How does a nanobody grip a mostly helical surface that carries aromatic rings right beside a cluster of acidic side chains? Covering a ring takes a nonpolar partner, while a carboxylate is costly to pull out of water unless it gets a charge or hydrogen bond in return. That is the problem at this site on a bacterial nucleotidyltransferase domain-containing protein, of which the sequence here may be a single domain.

Target sequence: MLTQSDRQTVAEFTRRLKRTISVRDVRVFGSRARGNAAPDSGLDVFVVLESCTPELRQRINDIAWEVGFEDDKIISPLVATVDQLERGPFSASPLLLAIEQEGVRL

Starting nanobody: EVQLVESGGGLVQPGGSLTLSCAASGFTFTSYKMAWYRQAPGKKRELVAGIMRNGITQYMDSVKGRFTISRDNAKNSVYLQMNSLRAEDTAVYYCAAYKKLSPDTREQIAYWGQGTLVTVSS

Predicted complex (target, then binder):
């Protein structure tokens, strides 16, 4: 279960993303979503876009870096497009399965 | 009165080095995390490097391995060592100090310096 602090951080990250980026889905995954995170571990955040450009990726990284610094956390975004989720090697990956099983939407 | 005073900016050739300093006064320095931001002409201000109260550092991707942030709590100072400077590092560099009002909230106090100019040019 995510802590309240983690929820607040991801909520702010998501809010800033949605202000300028058309985001289809945002989920927390990994050890923090499972509730067994080490104190200094990062927040793994899965971000789904319709399409992704180098500029959008850099903007997502900048937002993650800024929100994380403000909240004393490391936000590690994993970005995928809808097409990558539906087709291609990632669509069948163990990582996507874990996100679907353990991922937390806010 | 809170003050953050940057120094150490100047003109340097590509590949060169500079050390920026930020002297803080008017607040309990050890209670704040510190950061360096920069703003190039016509660009938005960006977070370059941050250092937590416990000394953990973080960097933007384009400066990793070239820049080092450090703090000296006895001197109420934060530093940015910049190596292997490139033309795109040209900017006004600002020191900032942040403190969360409580662990359960995102509300925070932020202080800013006036900036120091770094120019990387042949």
């Amino acid at each position: 279960m995510l802590t309240q602090s983690d929820r607040q951080t991801v909520a702010e990250f998501t809010r800033r993303l949605k202000r300028t980026i058309s985001v289809r889905d945002v989920r927390v995954f990994g050890s923090r979503a499972r509730g067994n995170a080490a104190p200094d571990s990062g927040l793994d955040v899965f971000v789904v876009l319709e399409s992704c450009t180098p500029e959008l990726r850099q903007r997502i990284n900048d937002i993650a870096w800024e929100v994380g610094f403000e909240d004393d956390k490391i936000i590690s975004p994993l970005v995928a497009t809808v097409d990558q989720l539906e087709r291609g090697p990632f669509s069948a990956s163990p990582l996507l399965l874990a996100i679907e099983q353990e991922g937390v939407r806010l | 009165e809170v003050q953050l005073v940057e120094s150490g900016g100047g003109l340097v050739q590509p590949g060169g080095s500079l050390t920026l300093s930020c002297a803080a006064s008017g607040f309990t320095f050890t209670s704040y995390k510190m950061a360096w931001y920069r703003q190039a002409p016509g660009k938005k201000r960006e977070l370059v490097a941050g250092i937590m109260r416990n000394g953990i550092t973080q960097y933007m991707d384009s400066v990793k391995g070239r820049f080092t942030i450090s703090r000296d709590n006895a001197k109420n100072s934060v530093y940015l060592q910049m190596n292997s400077l490139r033309a795109e590092d040209t900017a006004v560099y600002y020191c900032a100090a942040y403190k969360k009002l409580s662990p359960d909230t995102r509300e925070q106090i932020a202080y800013w310096g006036q900036g120091t100019l770094v120019t990387v040019s042949s």

Every structure here is predicted, and each verdict on binding comes from scoring a modelled interface, with nothing measured.

In the starting model, the target's F69 is surrounded by binder residues K33 and A35 from CDR1, L47 from the framework, M52 from CDR2 and Y98 from CDR3. The binder's L47 and Q58 also lie against target W65. Among the charged groups, binder K33 pairs with target D72, and binder R106 with target E12, E70 and D71. Each mutant is made from the current lead, meaning the best design so far, and compared with it. All replacements are in the binder.

The first mutant combines P103V and R106H in CDR3, and it ranks worse than the starting design. P103 only grazes target S5, whereas R106 forms salt bridges to target E12, E70 and D71. The mutant has no reliably predicted pose, so its new contacts are unknown. Histidine is shorter than arginine and mostly uncharged at neutral pH, which makes lost charge pairing a plausible cause, but removing the proline could also change the loop.

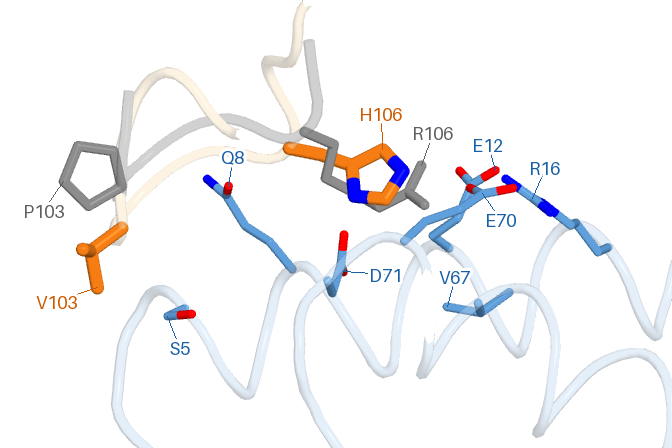
R106H and P103V are shown with old side chains in gray, new ones in orange, and target residues, including S5, E12, E70 and D71, in blue. Each close-up shows one of several predicted models, with close polar atoms joined by dashes; some don't hold up in repeat predictions, and the text doesn't count them.

With M52N in CDR2, the modelled interaction stays about the same. Methionine rests against target F69, while the shorter, polar asparagine makes no lasting contact with the target. This suggests that the methionine contributes little here. The starting design remains the current lead.

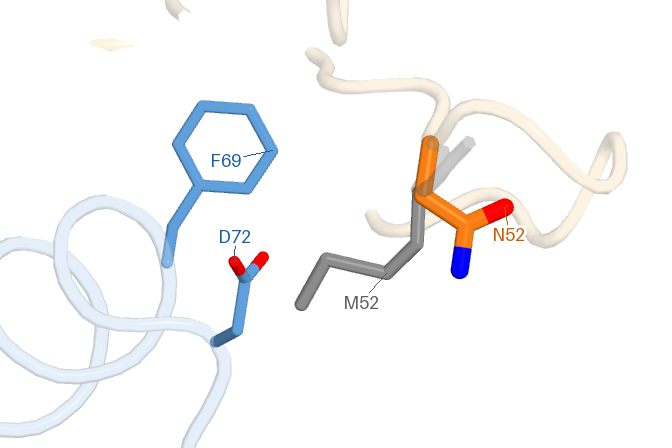
M52N is shown with target F69 and D72.

G50V, also in CDR2, leaves the ranking essentially unchanged. Glycine scarcely reaches target W65 and F69, and valine fills in against both rings. There seems to be room for a small branched side chain, but the extra contact brings no clear predicted benefit, and the replacement is not kept.

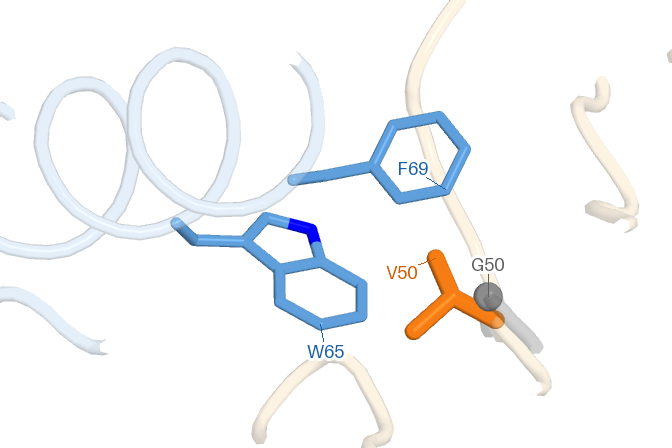
G50V is shown beside target W65 and F69.

Pairing G50I in CDR2 with D104K in CDR3 gives a poorer predicted binder. In the current lead, G50 makes marginal contact with target W65 and F69, as does D104 with target Q8. The mutant cannot be placed on the target with confidence. Isoleucine might crowd a space that accepts valine, or the charge reversal might unsettle CDR3, and this pair cannot separate the two.

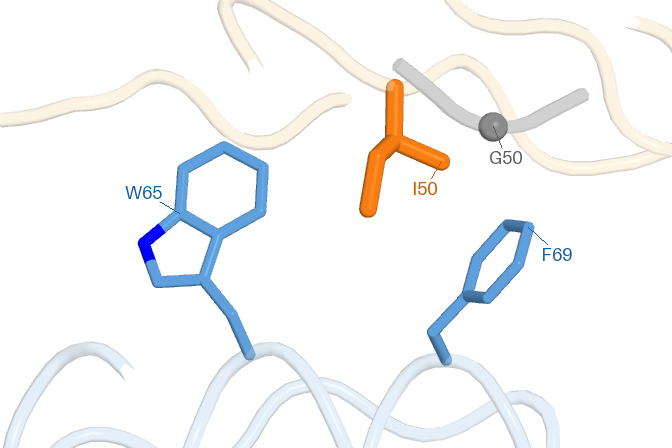
G50I is shown beside target W65 and F69.

I56F in CDR2 comes out about level by the score. Neither isoleucine nor phenylalanine holds a consistent contact with the target, so the added ring presumably has nothing to cover. The current lead keeps I56.

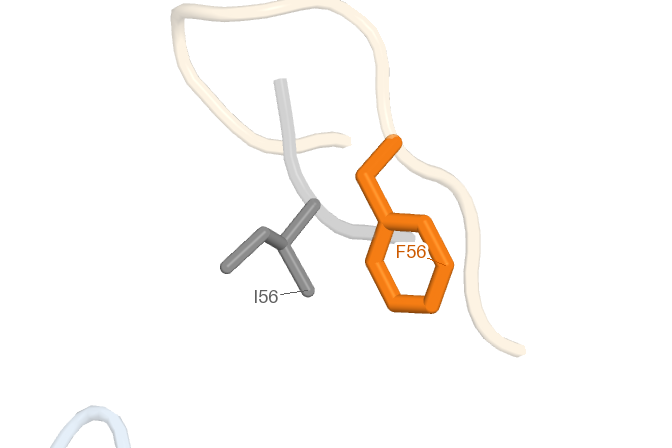
I56F is shown with no target residue near enough to draw.

The CDR3 replacement D104N ranks about the same as the current lead. Aspartate just brushes target Q8, and with asparagine a backbone hydrogen bond to that residue appears. The negative charge therefore looks dispensable, and a new hydrogen bond in a model need not improve the ranking. D104 stays.

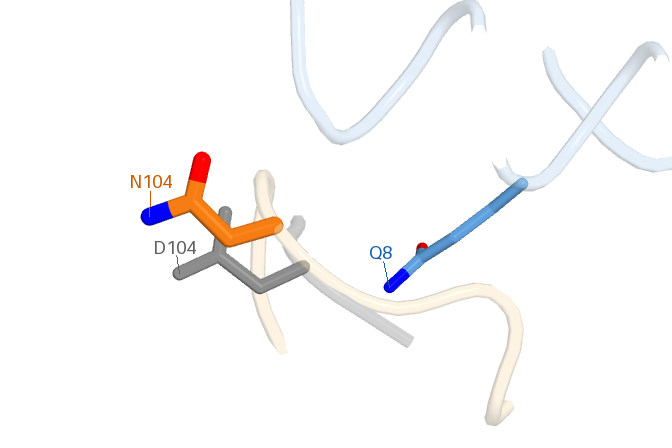
D104N is shown with target Q8.

M34Y in CDR1 makes no real difference to the modelled interaction. Both side chains have only a glancing contact with target F69. Elsewhere, binder M52 gains contact with target K73, and binder I56 and Q58 with target I74. Those additions do not translate into a better rank, so the starting design is still the current lead.

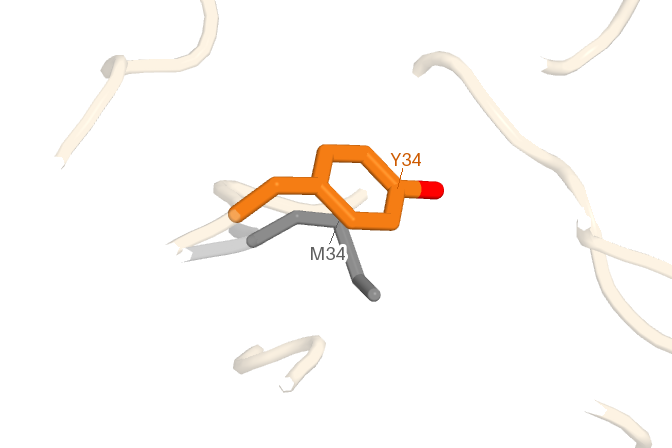
M34Y is shown on its own, with no target residue within drawing range.

When M52F and Q58G are made together in CDR2, the modelled interaction gets stronger. Where methionine meets only target F69, phenylalanine extends across F69, D72 and I74. Glycine at binder position 58 gives up most of glutamine's contact with target W65, and binder D61 gains a backbone hydrogen bond to target D62. A broad, rigid ring may cover this patch better, and removing the glutamine may let the neighboring framework settle closer, though this mutant alone cannot divide the credit. Both replacements are carried forward into the current lead.

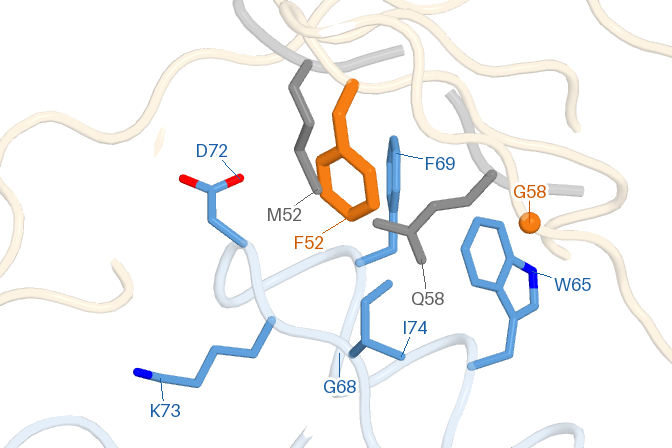
M52F and Q58G are shown with target residues including W65, F69, D72 and I74.

The mutant with K33G in CDR1 and R106L in CDR3 ranks far worse. In the current lead, K33 lies along target F69, hydrogen bonds to the backbone of F69 and E70, and forms a salt bridge with D72. R106 pairs with target E12, E70 and D71. The prediction gives no dependable pose for the mutant, but neither glycine nor leucine can supply those charged interactions. Losing both positive partners for an acidic surface is the likely explanation, with the share of each unresolved.

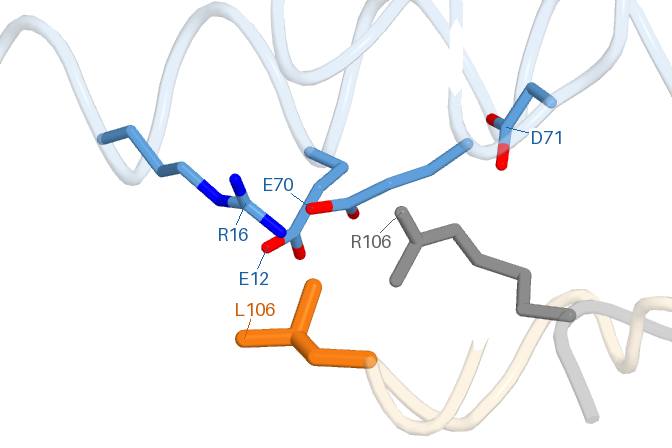
R106L is laid onto the current lead's pose, with target E12, R16, E70 and D71.

F52G with Y59N, both in CDR2, is inferior by the score. Glycine retains none of the ring's steady contacts with target F69, D72 and I74, and binder Y98 also loses its packing against F69. Position 59 only skims target W65, whether it holds tyrosine or asparagine. Thinner coverage of F69 is a reasonable reading, although Y59N could matter through the shape of the nanobody itself.

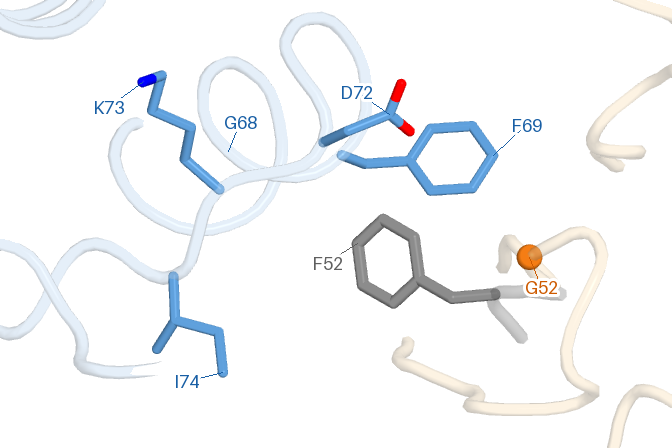
F52G is shown with target G68, F69, D72, K73 and I74.

F52I in CDR2 plus R106K in CDR3 makes the modelled interaction much weaker. Isoleucine still meets target F69 but no longer reaches D72 or I74. Lysine keeps the positive charge, yet loses the salt bridges to target E12, E70 and D71 and is left grazing Q8. Arginine's flat guanidinium group can engage several carboxylates at once, which the shorter lysine does less readily. I suspect that geometry accounts for much of the drop, but R106K is not tested alone.

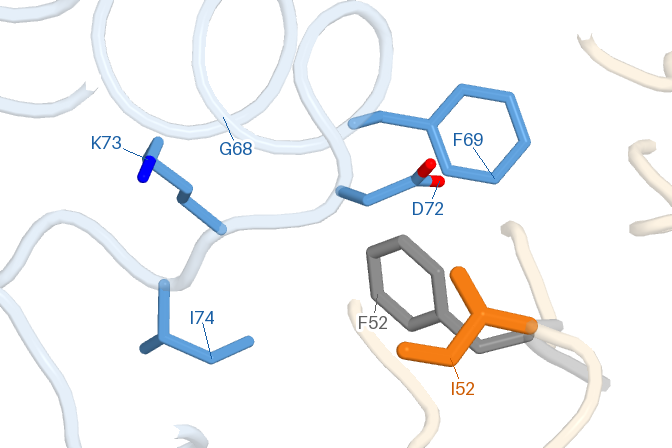
F52I is shown with target residues including F69, D72 and I74.

Combining K33W in CDR1 with K100R in CDR3 yields a far poorer predicted binder. Tryptophan lies against target F69 and D72 and keeps a hydrogen bond to the F69 backbone, but the D72 salt bridge and the bond to the E70 backbone are gone. R100 hydrogen bonds to the backbone of target D71, which K100 hardly reaches. Other contacts shift too: binder R53 pairs with target D72, binder I56 meets target I74, and binder D61 trades its hydrogen bond to target D62 for one to target Q58. The new contacts apparently cannot make up for those lost.

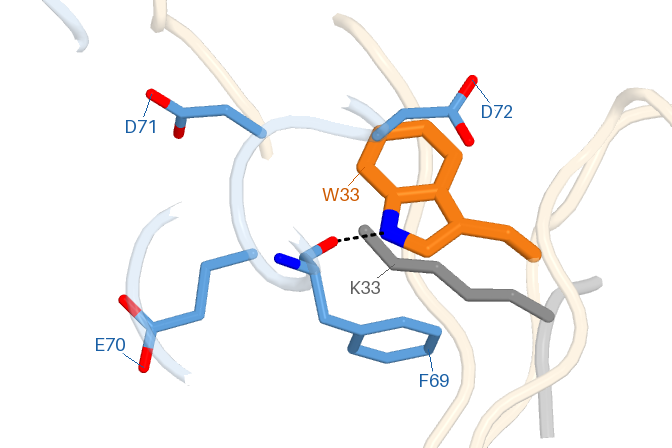
K33W is shown with target F69, E70, D71 and D72.

K100R alone is about even with the current lead by the score. Lysine sits at the fringe of target E70, D71 and D72, whereas arginine rests on D71 and D72 and hydrogen bonds to the D71 backbone. Binder K33 also gains packing against target D72, and binder D104 a backbone hydrogen bond to target Q8. The replacement is not kept, but its neutrality points to K33W as the source of the preceding drop.

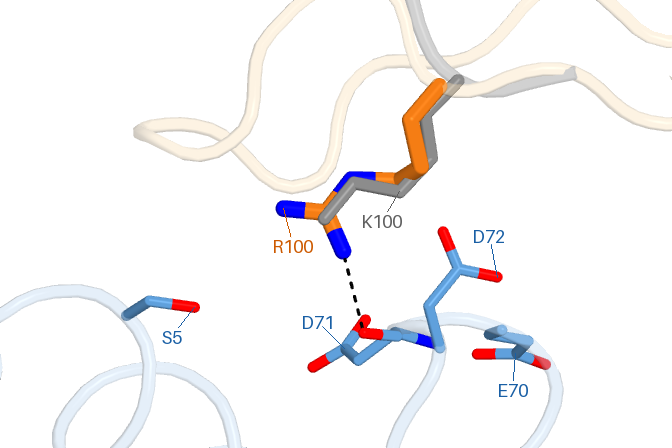
K100R is shown with target S5, E70, D71 and D72.

The CDR3 pair K100V and Q108S is superior by the score. Valine sits against target D71 and D72, and serine gives up glutamine's faint contact with target E70. Binder L47 gains a backbone hydrogen bond to target W65, while binder D104 now meets target Q4 and hydrogen bonds to the backbone of S5. Meanwhile, binder F52 loses contact with target D72 and I74.

Such scattered changes suggest that the smaller side chains let the nanobody seat a little differently. Contact with D71 and D72 is unlikely to be the whole story, since arginine at position 100 also makes it without a gain. Neither replacement is isolated, and both join the current lead.

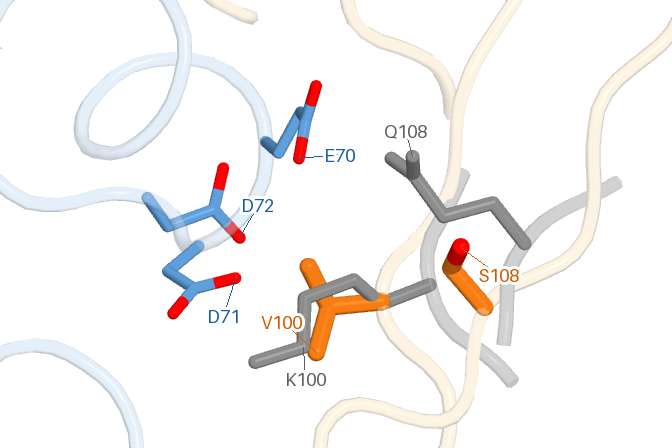
K100V and Q108S are shown with target E70, D71 and D72.

With K33F in CDR1, the mutant ranks far worse. Lysine uses its hydrocarbon stem to pack against the target around F69, and its charged tip can both pair with D72 and bond to the backbone of F69 and E70. Phenylalanine offers only nonpolar surface, and no trustworthy pose emerges for it. Taken with the tryptophan result, this single replacement suggests that aromatic bulk cannot stand in for a slender, positively charged hydrogen bond donor here.

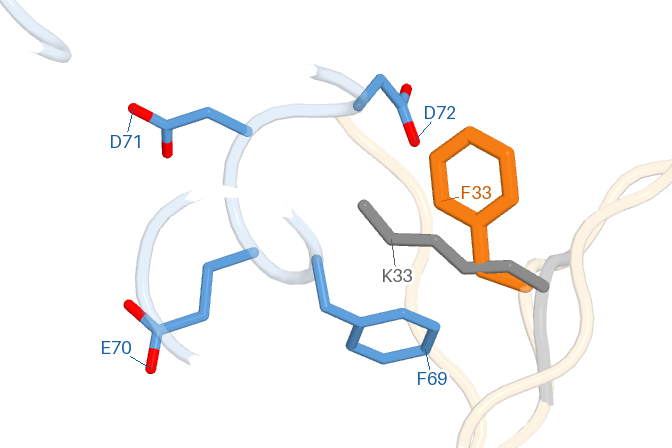
K33F is laid onto the current lead's pose, with target F69, E70, D71 and D72.

Y98Q in CDR3 produces a better predicted binder. Tyrosine presses against target F69, while glutamine only lightly touches F69 and E70, so the contacts do not explain the gain. A smaller polar side chain may be easier to accommodate at the edge of the acidic patch, but that is conjecture. Q98 becomes part of the current lead.

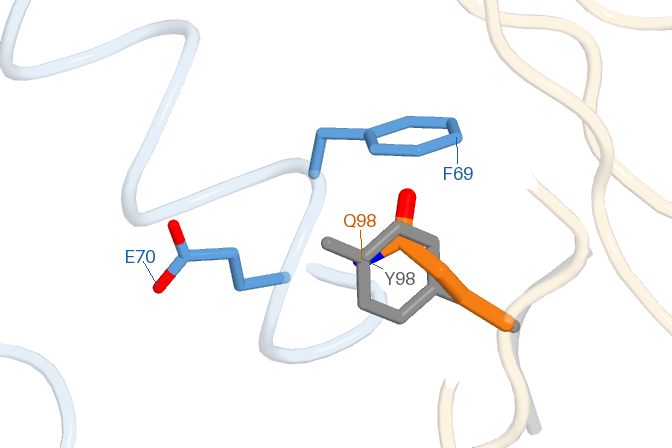
Y98Q is shown with target F69 and E70.

G58Q restores the starting residue in CDR2, and the modelled interaction gets weaker. Glutamine lies against target W65, which glycine hardly touches, and binder M60 gains contact with the same ring. However, binder K33 loses its packing against target D72, and binder D61 its hydrogen bond to target N61. The side chain may act as a spacer that adds local contact at the expense of the wider fit. This mutant isolates position 58 and favors glycine in this background, so G58 stays.

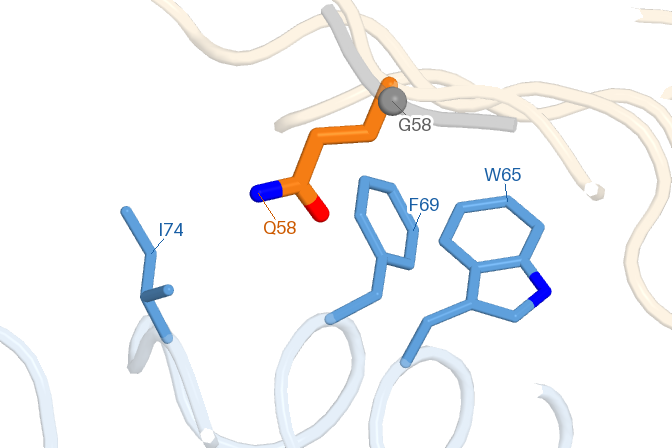
G58Q is shown with target W65, F69 and I74.

The best design overall carries M52F, Q58G, Y98Q, K100V and Q108S. It ranks far better than the start, and its interface is predicted with moderate confidence.

Final nanobody: EVQLVESGGGLVQPGGSLTLSCAASGFTFTSYKMAWYRQAPGKKRELVAGIFRNGITGYMDSVKGRFTISRDNAKNSVYLQMNSLRAEDTAVYYCAAQKVLSPDTRESIAYWGQGTLVTVSS

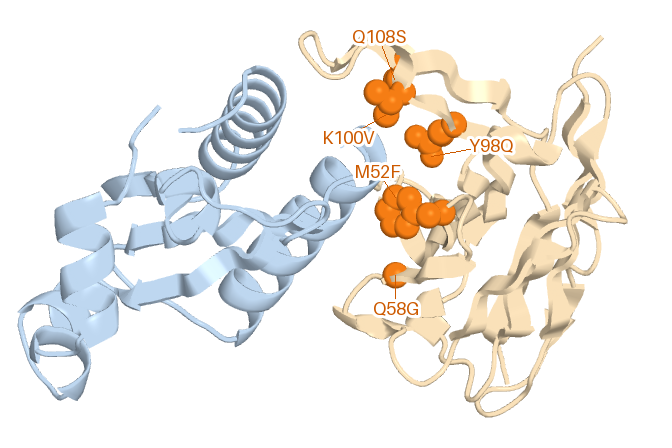
The whole final complex is shown with the target in pale blue, the binder in pale orange, and side chains that differ from the start as orange spheres.

The predictions favor a binder that puts well-placed positive charges against the target's acids and nonpolar groups over its rings. The clearest preference is for lysine at binder position 33, pairing with target D72 and bonding to the backbone of F69 and E70. Arginine at 106, bridging target E12, E70 and D71, also looks important: every mutant that replaces it ranks worse, although each carries a second change. Binder A35, L47 and F52 cover target F69, with L47 extending to W65 and E66. A35 and L47 are never varied, and the support for phenylalanine at 52 comes only from paired replacements.

Around that core, the predictions favor smaller side chains on the binder: glycine at 58, glutamine in place of tyrosine at 98, and valine at 100 together with serine at 108. Extra bulk at 34, 50 or 56 brings no predicted benefit, even where it adds contacts. They argue against an aromatic ring at 33, glutamine at 58, isoleucine at 50 combined with lysine at 104, and assuming that lysine can do arginine's job at 106.